Mutating an antibody Fv against a DsrE family protein from Sulfolobaceae

One helical lysine stood out at the binding site on this DsrE family protein from Sulfolobaceae. In the starting antibody Fv design it was met by both chains, with aromatic rings against its side chain and a glutamate paired with its charge. All structures and outcomes described here were computed rather than measured, so every effect on binding is a prediction.

Target sequence: MKYLISVLTDPTESRSNMAKVAHAILYAIELKKNGHEVLIYFDGGGIKAVENENLRKYIDLVVKEGLIYGACGYCASPSHIGGKEKIEKIGIRLIGNEDNHLGIAELVNEGYYPIIV

Starting design: VH: EVQLVESGGDLVKPGGSLKLSCAASGFTERPNAMSWVRQTPDKRLEWVATILGVGGSEYYPDTVKGRFTISRDNAKNTLYLQMSSLKSEDTAMYYCTRYDSDIGKAGDGMNYWGQGTSVTVSS VL: NIMMTQSPSSLAVSAGEKVTMNCKSSQSLDPWLSVLRDYAWYQQKPGQSPKLLIYWASKRYSGVPDRFTGSGSGTDFTLTISSVQTEDLAVYYCHQEYIFDNNTFGGGTKLEIK

The predicted pose of the binder on its target:
């Protein structure tokens, strides 16, 4: 099957939120090892996971494993959450831009089953 | 055809420096992680360094940390290993390796290996 | 500091025989973190570079013959060759990788064909 893990949880808000994002990444790896196609989309406050030092090795792992669809470009824009330049430096593409929030529908139409975290 | 070709191996004295290169060709997809792995004269394999495809995070074992620096130039599809403070135990065949870069399928281990370049550290 | 202990260091068999070689990691992980550790087997024929045979402990890489089987869990892993062919003359290395900065090869098992 095809899965999309959409990470909206902001890991900087609490240790519980940090654990949720870490588990979402573990689920992505587990699903891949079980023969599924898996993509991760960092959306909303979840884009803060990309530059979080406590999650650095997890982010690097899912980048290496080819699991990243992208991060929300609307959310990463300076007029919103910010972080666009750091996200691109890590090698994660931006989806949408300051004027255009793109959600999950395109991937769902391609057969990805969404999991929201 | 995918190829990895190492160069720059040489005979050097202890305390010396050397820079290895690895030319990557035939990859049509996004850059992915690449590594250096060395094979010592007793045929043991030892991981030396890994660098991610974009963003440039670097990882090293304690045995070379602070002495070796991995880098890459994605525009040239070239991987580098800068070695300094070389020791006799750094004598090895140095292999360039690469992980699969297919989105959704990457991570099958180091499935691309070059032919190696020989480094000898001797007085 | 994960050590991979591989045994035997060498063996010699006749073509057609079954071969089993073993690898043991020095450290176990909590079960739910074990997904982050990848076990692999590499084959190095004389004069050649290593090549990937088995990944994720038991998955054959593309083009690897069915006679090669990887198995194991936790800290104990095996590579089995069900009917050895003359072209299987090689050194076999087990390997583990855990979150990048933990990447270790076993010492190798040299397989000779009588």

Binder residues carry the prefix HC (heavy chain) or LC (light chain), and residues without a prefix belong to the target. Numbering is sequential along each chain. The lysine was K64, contacted by HC Y99, LC F100 and LC E97. Nearby, CDR-H2 hydrogen-bonded to D60 and CDR-L3 formed a salt bridge with K57, while CDR-L1 and CDR-L2 covered the helical stretch from H23 to K33. Each candidate was compared with the parent sequence, meaning the best design up to that point.

(1) HC Y59R sent predicted binding sharply down from that of the parent sequence. The CDR-H2 tyrosine had packed against D60 and hydrogen-bonded to it, whereas the arginine candidate could not be placed reliably on the target. Arginine might seem a natural partner for an aspartate, but D60 lay close to R56 and K57. The loss suggested that a complementary charge could not replace the tyrosine's particular combination of ring and hydroxyl. The mutation was discarded.

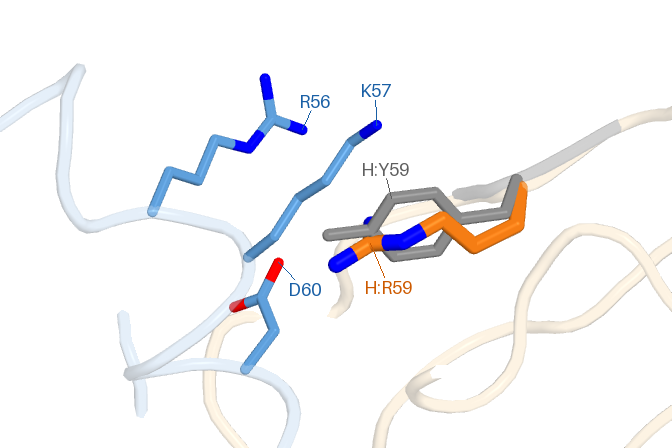
HC Y59R, overlaid on the earlier design's pose near target R56, K57 and D60, with the old side chain in gray, the new one in orange and target residues in blue. These views use one predicted model apiece and draw its polar contacts as dashes; the description keeps to bonds found in a majority of the models.

(2) HC D108G was predicted to make the Fv a tighter binder than the parent sequence. The CDR-H3 aspartate had no persistent contact with the target, and the glycine only grazed E65. Elsewhere, HC Y59 gained packing against K57. Removing a negative charge near E65, or giving the loop more freedom, may have helped, although the contacts did not establish either explanation. This candidate became the parent sequence.

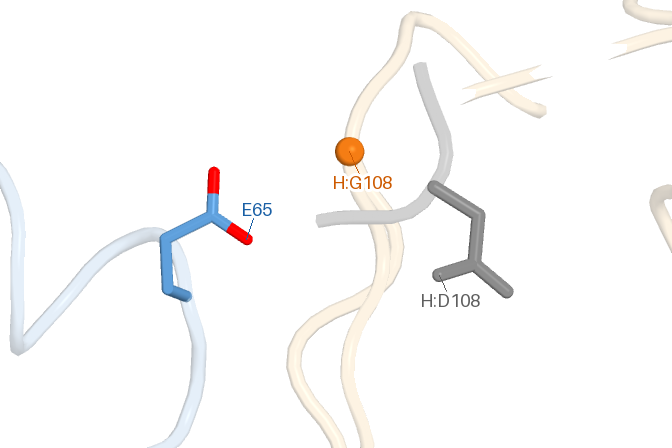
HC D108G beside target E65.

(3) With HC R30T + HC Y59H + LC W56D, predicted affinity worsened greatly. HC R30 in CDR-H1 had made no lasting contact, but HC Y59 had engaged K57 and D60, and LC W56 in CDR-L2 had lain against K32 and K33. The candidate yielded no dependable model of the complex. Histidine has a shorter reach than tyrosine, and aspartate lacks the broad face that tryptophan offers to the hydrocarbon stems of lysines. Either loss could have mattered, and all three mutations were dropped.

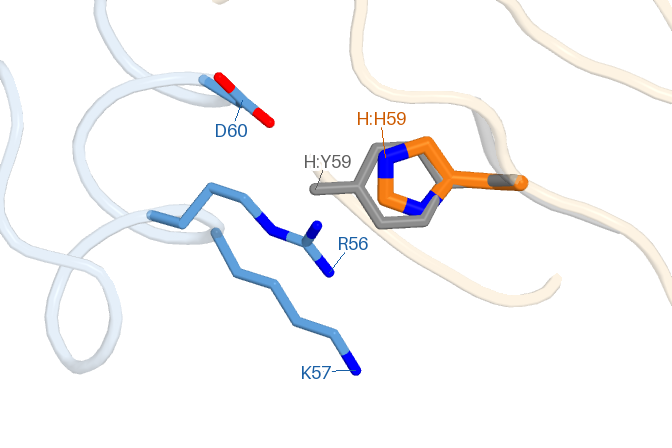
HC Y59H, superimposed on the earlier design's pose, with target R56, K57 and D60.

(4) Relative to the parent sequence, HC Y59E + HC G107Q was predicted to bind far worse. HC G107 in CDR-H3 had only brushed E65, and HC Y59 had contacted K57 and D60. No trustworthy binding orientation emerged for the candidate. Glutamate would have put a negative charge where the tyrosine hydrogen-bonded to an aspartate, and glutamine would have added bulk at a glycine. Their effects could not be separated, and neither was kept.

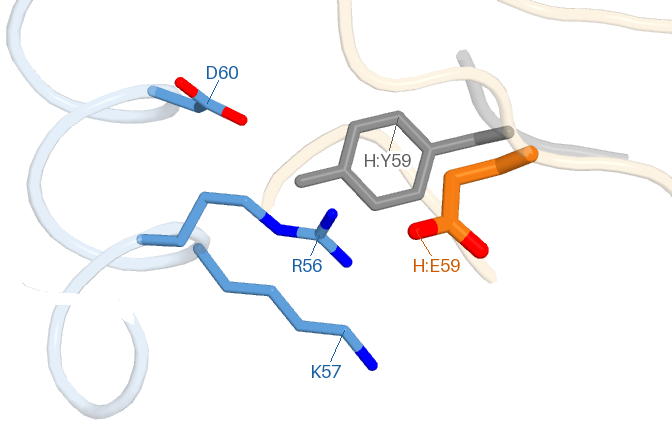
HC Y59E, laid over the earlier design's pose, with target R56, K57 and D60.

(5) For HC Y59F + HC S101D + HC G104D, computed affinity was much lower than for the parent sequence. In CDR-H3, HC S101 had been at the fringe of K64 and G66, and HC G104 had formed a main-chain hydrogen bond with G66. The candidate's placement was too uncertain to assign new contacts. Phenylalanine preserved the ring at HC position 59 but removed the hydroxyl that bonded to D60. Because the aspartates also added negative charge near E65, this was not a clean test of the hydroxyl. The candidate was set aside.

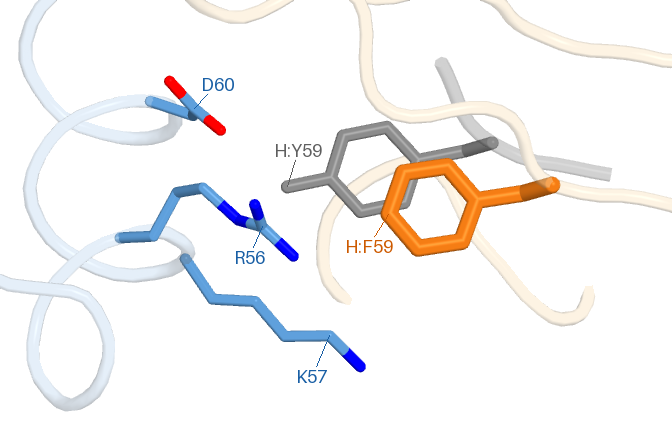
HC Y59F with target R56, K57 and D60.

(6) The HC I103L variant was expected to bind about as well as the parent sequence. The CDR-H3 isoleucine had made glancing contacts with L39, G66, I68 and R93, while leucine packed against L39. This closer hydrophobic contact brought no evident benefit, and isoleucine was retained.

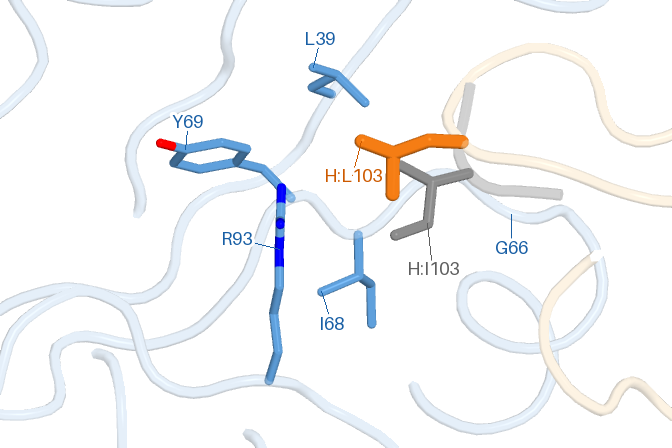
HC I103L among target L39, G66, I68, Y69 and R93.

(7) HC A33V + LC L36F brought modelled binding far below that of the parent sequence. HC A33 in CDR-H1 had packed against K64, and LC L36 in CDR-L1 against L26. The candidate gave no reliable arrangement of the complex. Both mutations kept hydrophobic character while enlarging a side chain already touching the target, so crowding at either position was a plausible cause. Neither was carried forward.

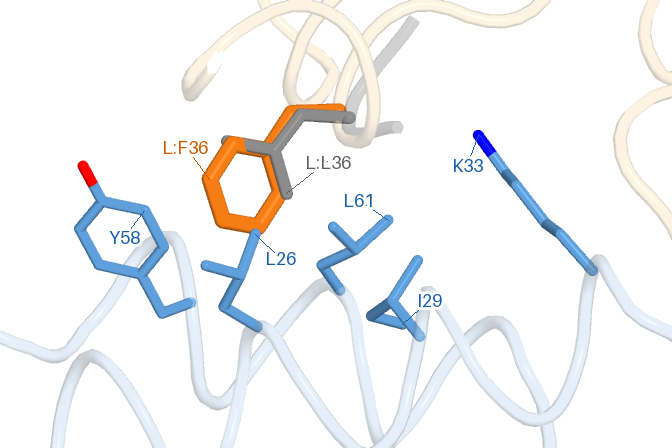
LC L36F with target L26, I29, K33, Y58 and L61.

(8) HC N32R + HC D102Q + LC W56Q was expected to make the Fv a far looser binder. HC N32 in CDR-H1 had rested against K64 and hydrogen-bonded to its backbone, HC D102 in CDR-H3 had skimmed G66, and LC W56 had covered K32 and K33. The new contacts could not be determined with confidence. Arginine would have brought a long cationic side chain beside K64, and glutamine, like aspartate earlier, could not supply the tryptophan's flat surface. No single mutation could be blamed, and the parent sequence was unchanged.

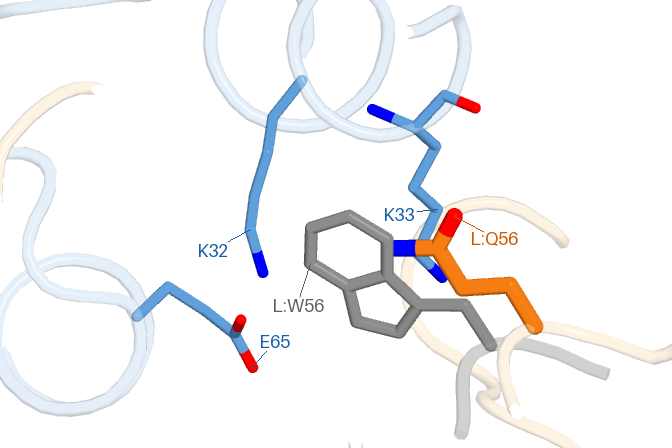
LC W56Q with target K32, K33 and E65.

(9) With LC I99F + LC F100Q, predicted affinity improved. At the first of these CDR-L3 positions, isoleucine had packed only against K57, whereas phenylalanine also reached Y58 and L61. At the second, glutamine preserved the former ring's packing against D60, L61 and K64 and added hydrogen bonds to the backbone of K57 and L61. HC L52 gained contact with K64 and LC L36 with I29, although HC Y59 lost its packing against K57. Broader coverage of this helix may have explained the gain. Both mutations entered the parent sequence, with the credit undivided.

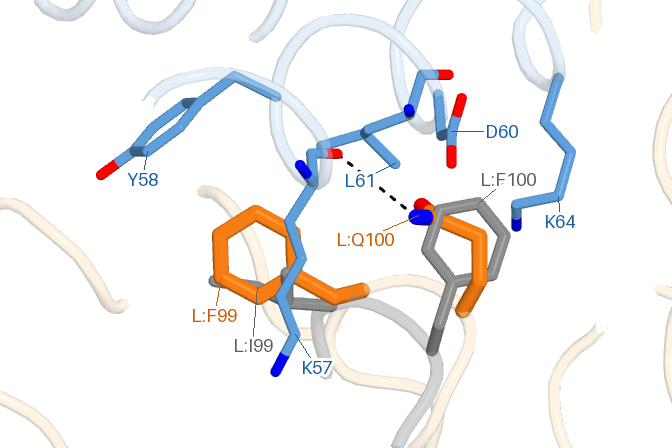
LC I99F + LC F100Q with target K57, Y58, D60, L61 and K64.

(10) Relative to the parent sequence, LC Q100G was predicted to bind worse. Glycine retained none of the glutamine's packing or hydrogen bonds, and LC L36 lost its contact with I29. As a single mutation, it suggested that this position needed a side chain large enough to fill the space beside D60, L61 and K64. The glycine was rejected.

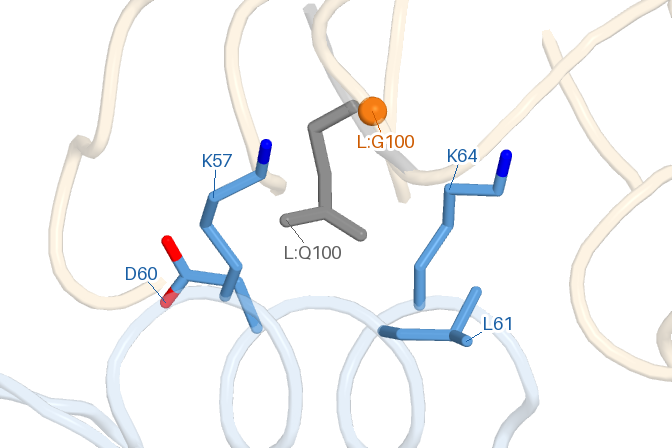
LC Q100G with target K57, D60, L61 and K64.

(11) For HC S101V + HC A106S + LC W32V, computed affinity was higher than for the parent sequence. HC V101 packed against E65, where serine had only approached K64 and G66. HC A106 in CDR-H3 had lightly touched K32, and its replacement made no stable contact. In CDR-L1, valine reduced the tryptophan's packing against H23 and L26 to a marginal touch. Meanwhile LC L33 gained packing against L26 and LC L36 against L61, but the HC G104 bond to G66 and the LC Q100 contact with K64 disappeared. This mixed exchange did not clearly explain the improvement. All three mutations were carried forward.

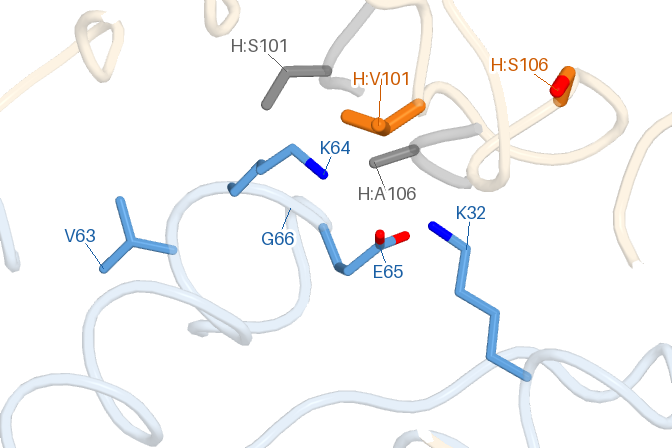
HC S101V + HC A106S with target K32, V63, K64, E65 and G66.

(12) The HC V54S + LC R37V + LC Q100L variant was expected to bind more tightly than the parent sequence. In CDR-H2, valine's packing against G91 gave way to serine hydrogen bonds with the backbone of K89 and I90, a suitable use of a small hydroxyl at the end of a helix. In CDR-L1, arginine had scarcely contacted K33, whereas valine bonded to it through the main chain and removed a potentially repulsive charge. LC L100 gave up glutamine's hydrogen bonds but packed against K64 as well as D60 and L61. HC S106 gained a backbone hydrogen bond to K32, while HC V101 lost contact with E65 and LC L36 with L61. The three mutations were adopted together, their individual contributions unresolved.

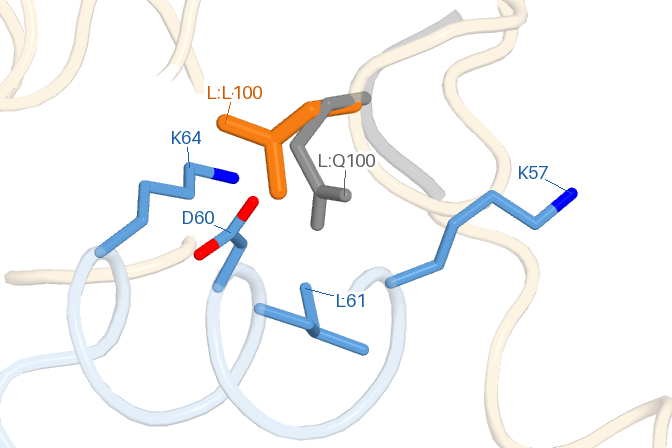
LC Q100L with target K57, D60, L61 and K64.

(13) HC A33V + HC Y99T + HC G107I drove predicted binding steeply down. HC A33 and the CDR-H3 residue HC Y99 had both packed against K64, and HC G107 had lain at the edge of K32 and E65. In the candidate the Fv shifted on the target, leaving the valine just touching K33 and the threonine and isoleucine without consistent contacts. Also lost were HC L52 packing against K64 and the hydrogen bonds from HC S54 to I90 and HC S106 to K32. Disruption of the pocket around K64 was a reasonable inference, though HC A33V was again accompanied by other mutations. The candidate was discarded.

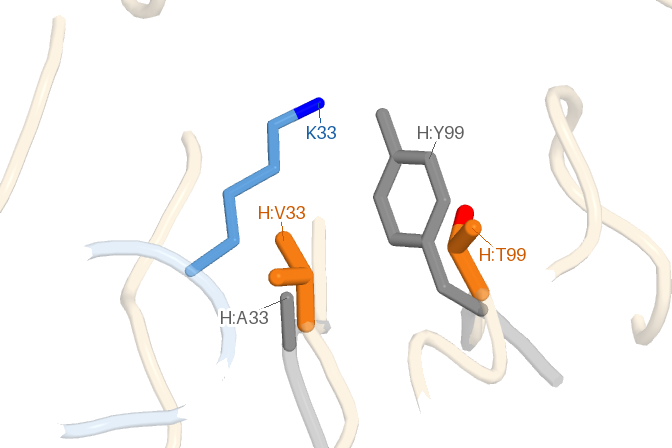
HC A33V + HC Y99T near target K33, with the old binder overlaid on the new pose.

(14) HC I103L, tested in the current parent sequence, was predicted to make the Fv neither a tighter nor a looser binder. Isoleucine now only grazed E37, and leucine again packed against L39. The similar outcome in two backgrounds suggested that this position tolerated either isomer. Isoleucine stayed.

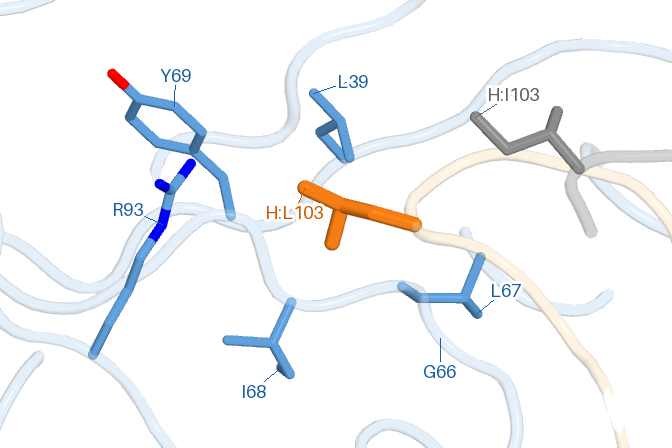
HC I103L with target L39, G66, L67, I68, Y69 and R93, the old binder superimposed on the new pose.

(15) With HC G107I + LC D38N, predicted affinity worsened. Isoleucine, like glycine, made only slight contact with K32 and E65. LC D38 in CDR-L1 had formed a salt bridge with K33 despite lying near the like charge of E65, and asparagine kept no regular contact. LC E97 now sat close to E65, another like-charge pairing, while HC L52 lost its packing against K64 and HC S106 its backbone bond to K32. The missing salt bridge or the added bulk in CDR-H3 could have been responsible. Neither mutation was kept.

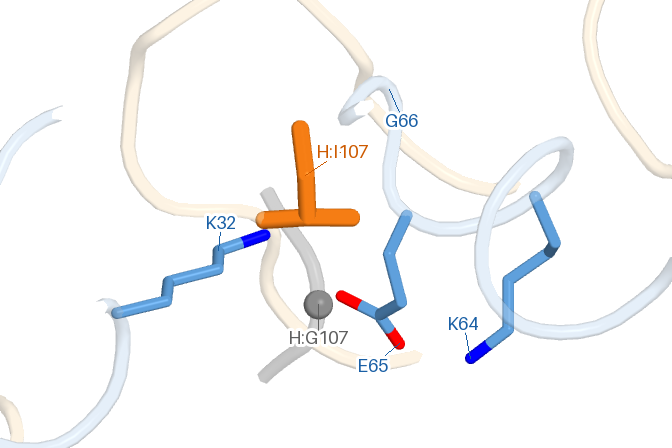
HC G107I with target K32, K64, E65 and G66.

(16) Relative to the parent sequence, LC V32L was expected to bind about the same. Leucine packed against H23 and L26, which valine had barely reached. Restoring the contacts once made by tryptophan thus appeared to offer little, and valine was retained.

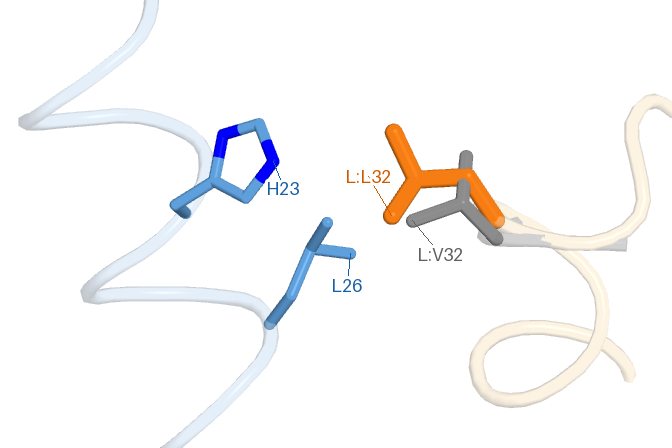
LC V32L with target H23 and L26.

The best design overall was candidate 12, which had a confidently modelled interface and was predicted to bind far better than the starting design. Relative to the start, it carried HC V54S + HC S101V + HC A106S + HC D108G and LC W32V + LC R37V + LC I99F + LC F100L.

Final design: VH: EVQLVESGGDLVKPGGSLKLSCAASGFTERPNAMSWVRQTPDKRLEWVATILGSGGSEYYPDTVKGRFTISRDNAKNTLYLQMSSLKSEDTAMYYCTRYDVDIGKSGGGMNYWGQGTSVTVSS VL: NIMMTQSPSSLAVSAGEKVTMNCKSSQSLDPVLSVLVDYAWYQQKPGQSPKLLIYWASKRYSGVPDRFTGSGSGTDFTLTISSVQTEDLAVYYCHQEYFLDNNTFGGGTKLEIK

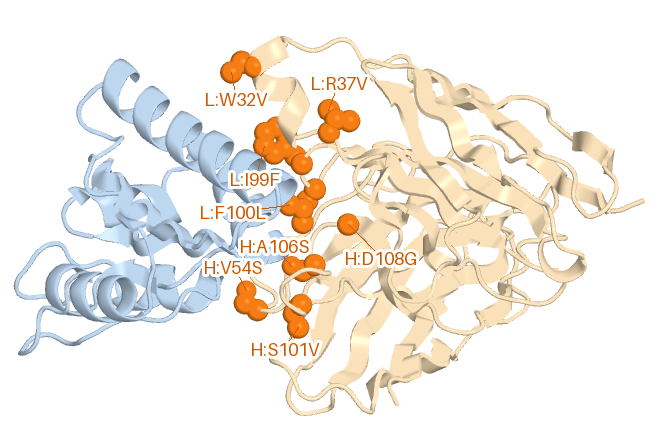
The whole final complex, with the target in pale blue, the binder in pale orange and side chains that differ from the start as orange spheres.

Taken together, the predictions favored a binder that enclosed the stem of K64 with HC A33, HC L52, HC Y99 and LC L100 and paired its charge with LC E97. Along the same helix, they favored tyrosine at HC position 59 to pack against and hydrogen-bond with D60, supported by HC S57. An aromatic LC F99 covered K57, Y58 and L61, LC D101 paired with K57, and LC position 100 needed a substantial side chain, whether polar or hydrophobic. On the other helix, the favored design placed leucines at LC positions 33 and 36 against L26, tryptophan at LC position 56 across K32 and K33, and aspartate at LC position 38 opposite K33. The small hydroxyls of HC S54 and HC S106 reached the target backbone at K89, I90 and E65. Many of these preferences rested on modelled contacts or grouped mutations rather than isolated tests.

The clearest changes to avoid, according to the predictions, were arginine at HC position 59 and glycine at LC position 100, and glycine was preferred to aspartate at HC position 108. Candidates that otherwise replaced HC Y59, removed LC W56 or LC D38, or enlarged HC A33 or HC G107 also fared badly, though always with other mutations present. Extra hydrophobic packing at HC position 103 or LC position 32 gave no predicted advantage.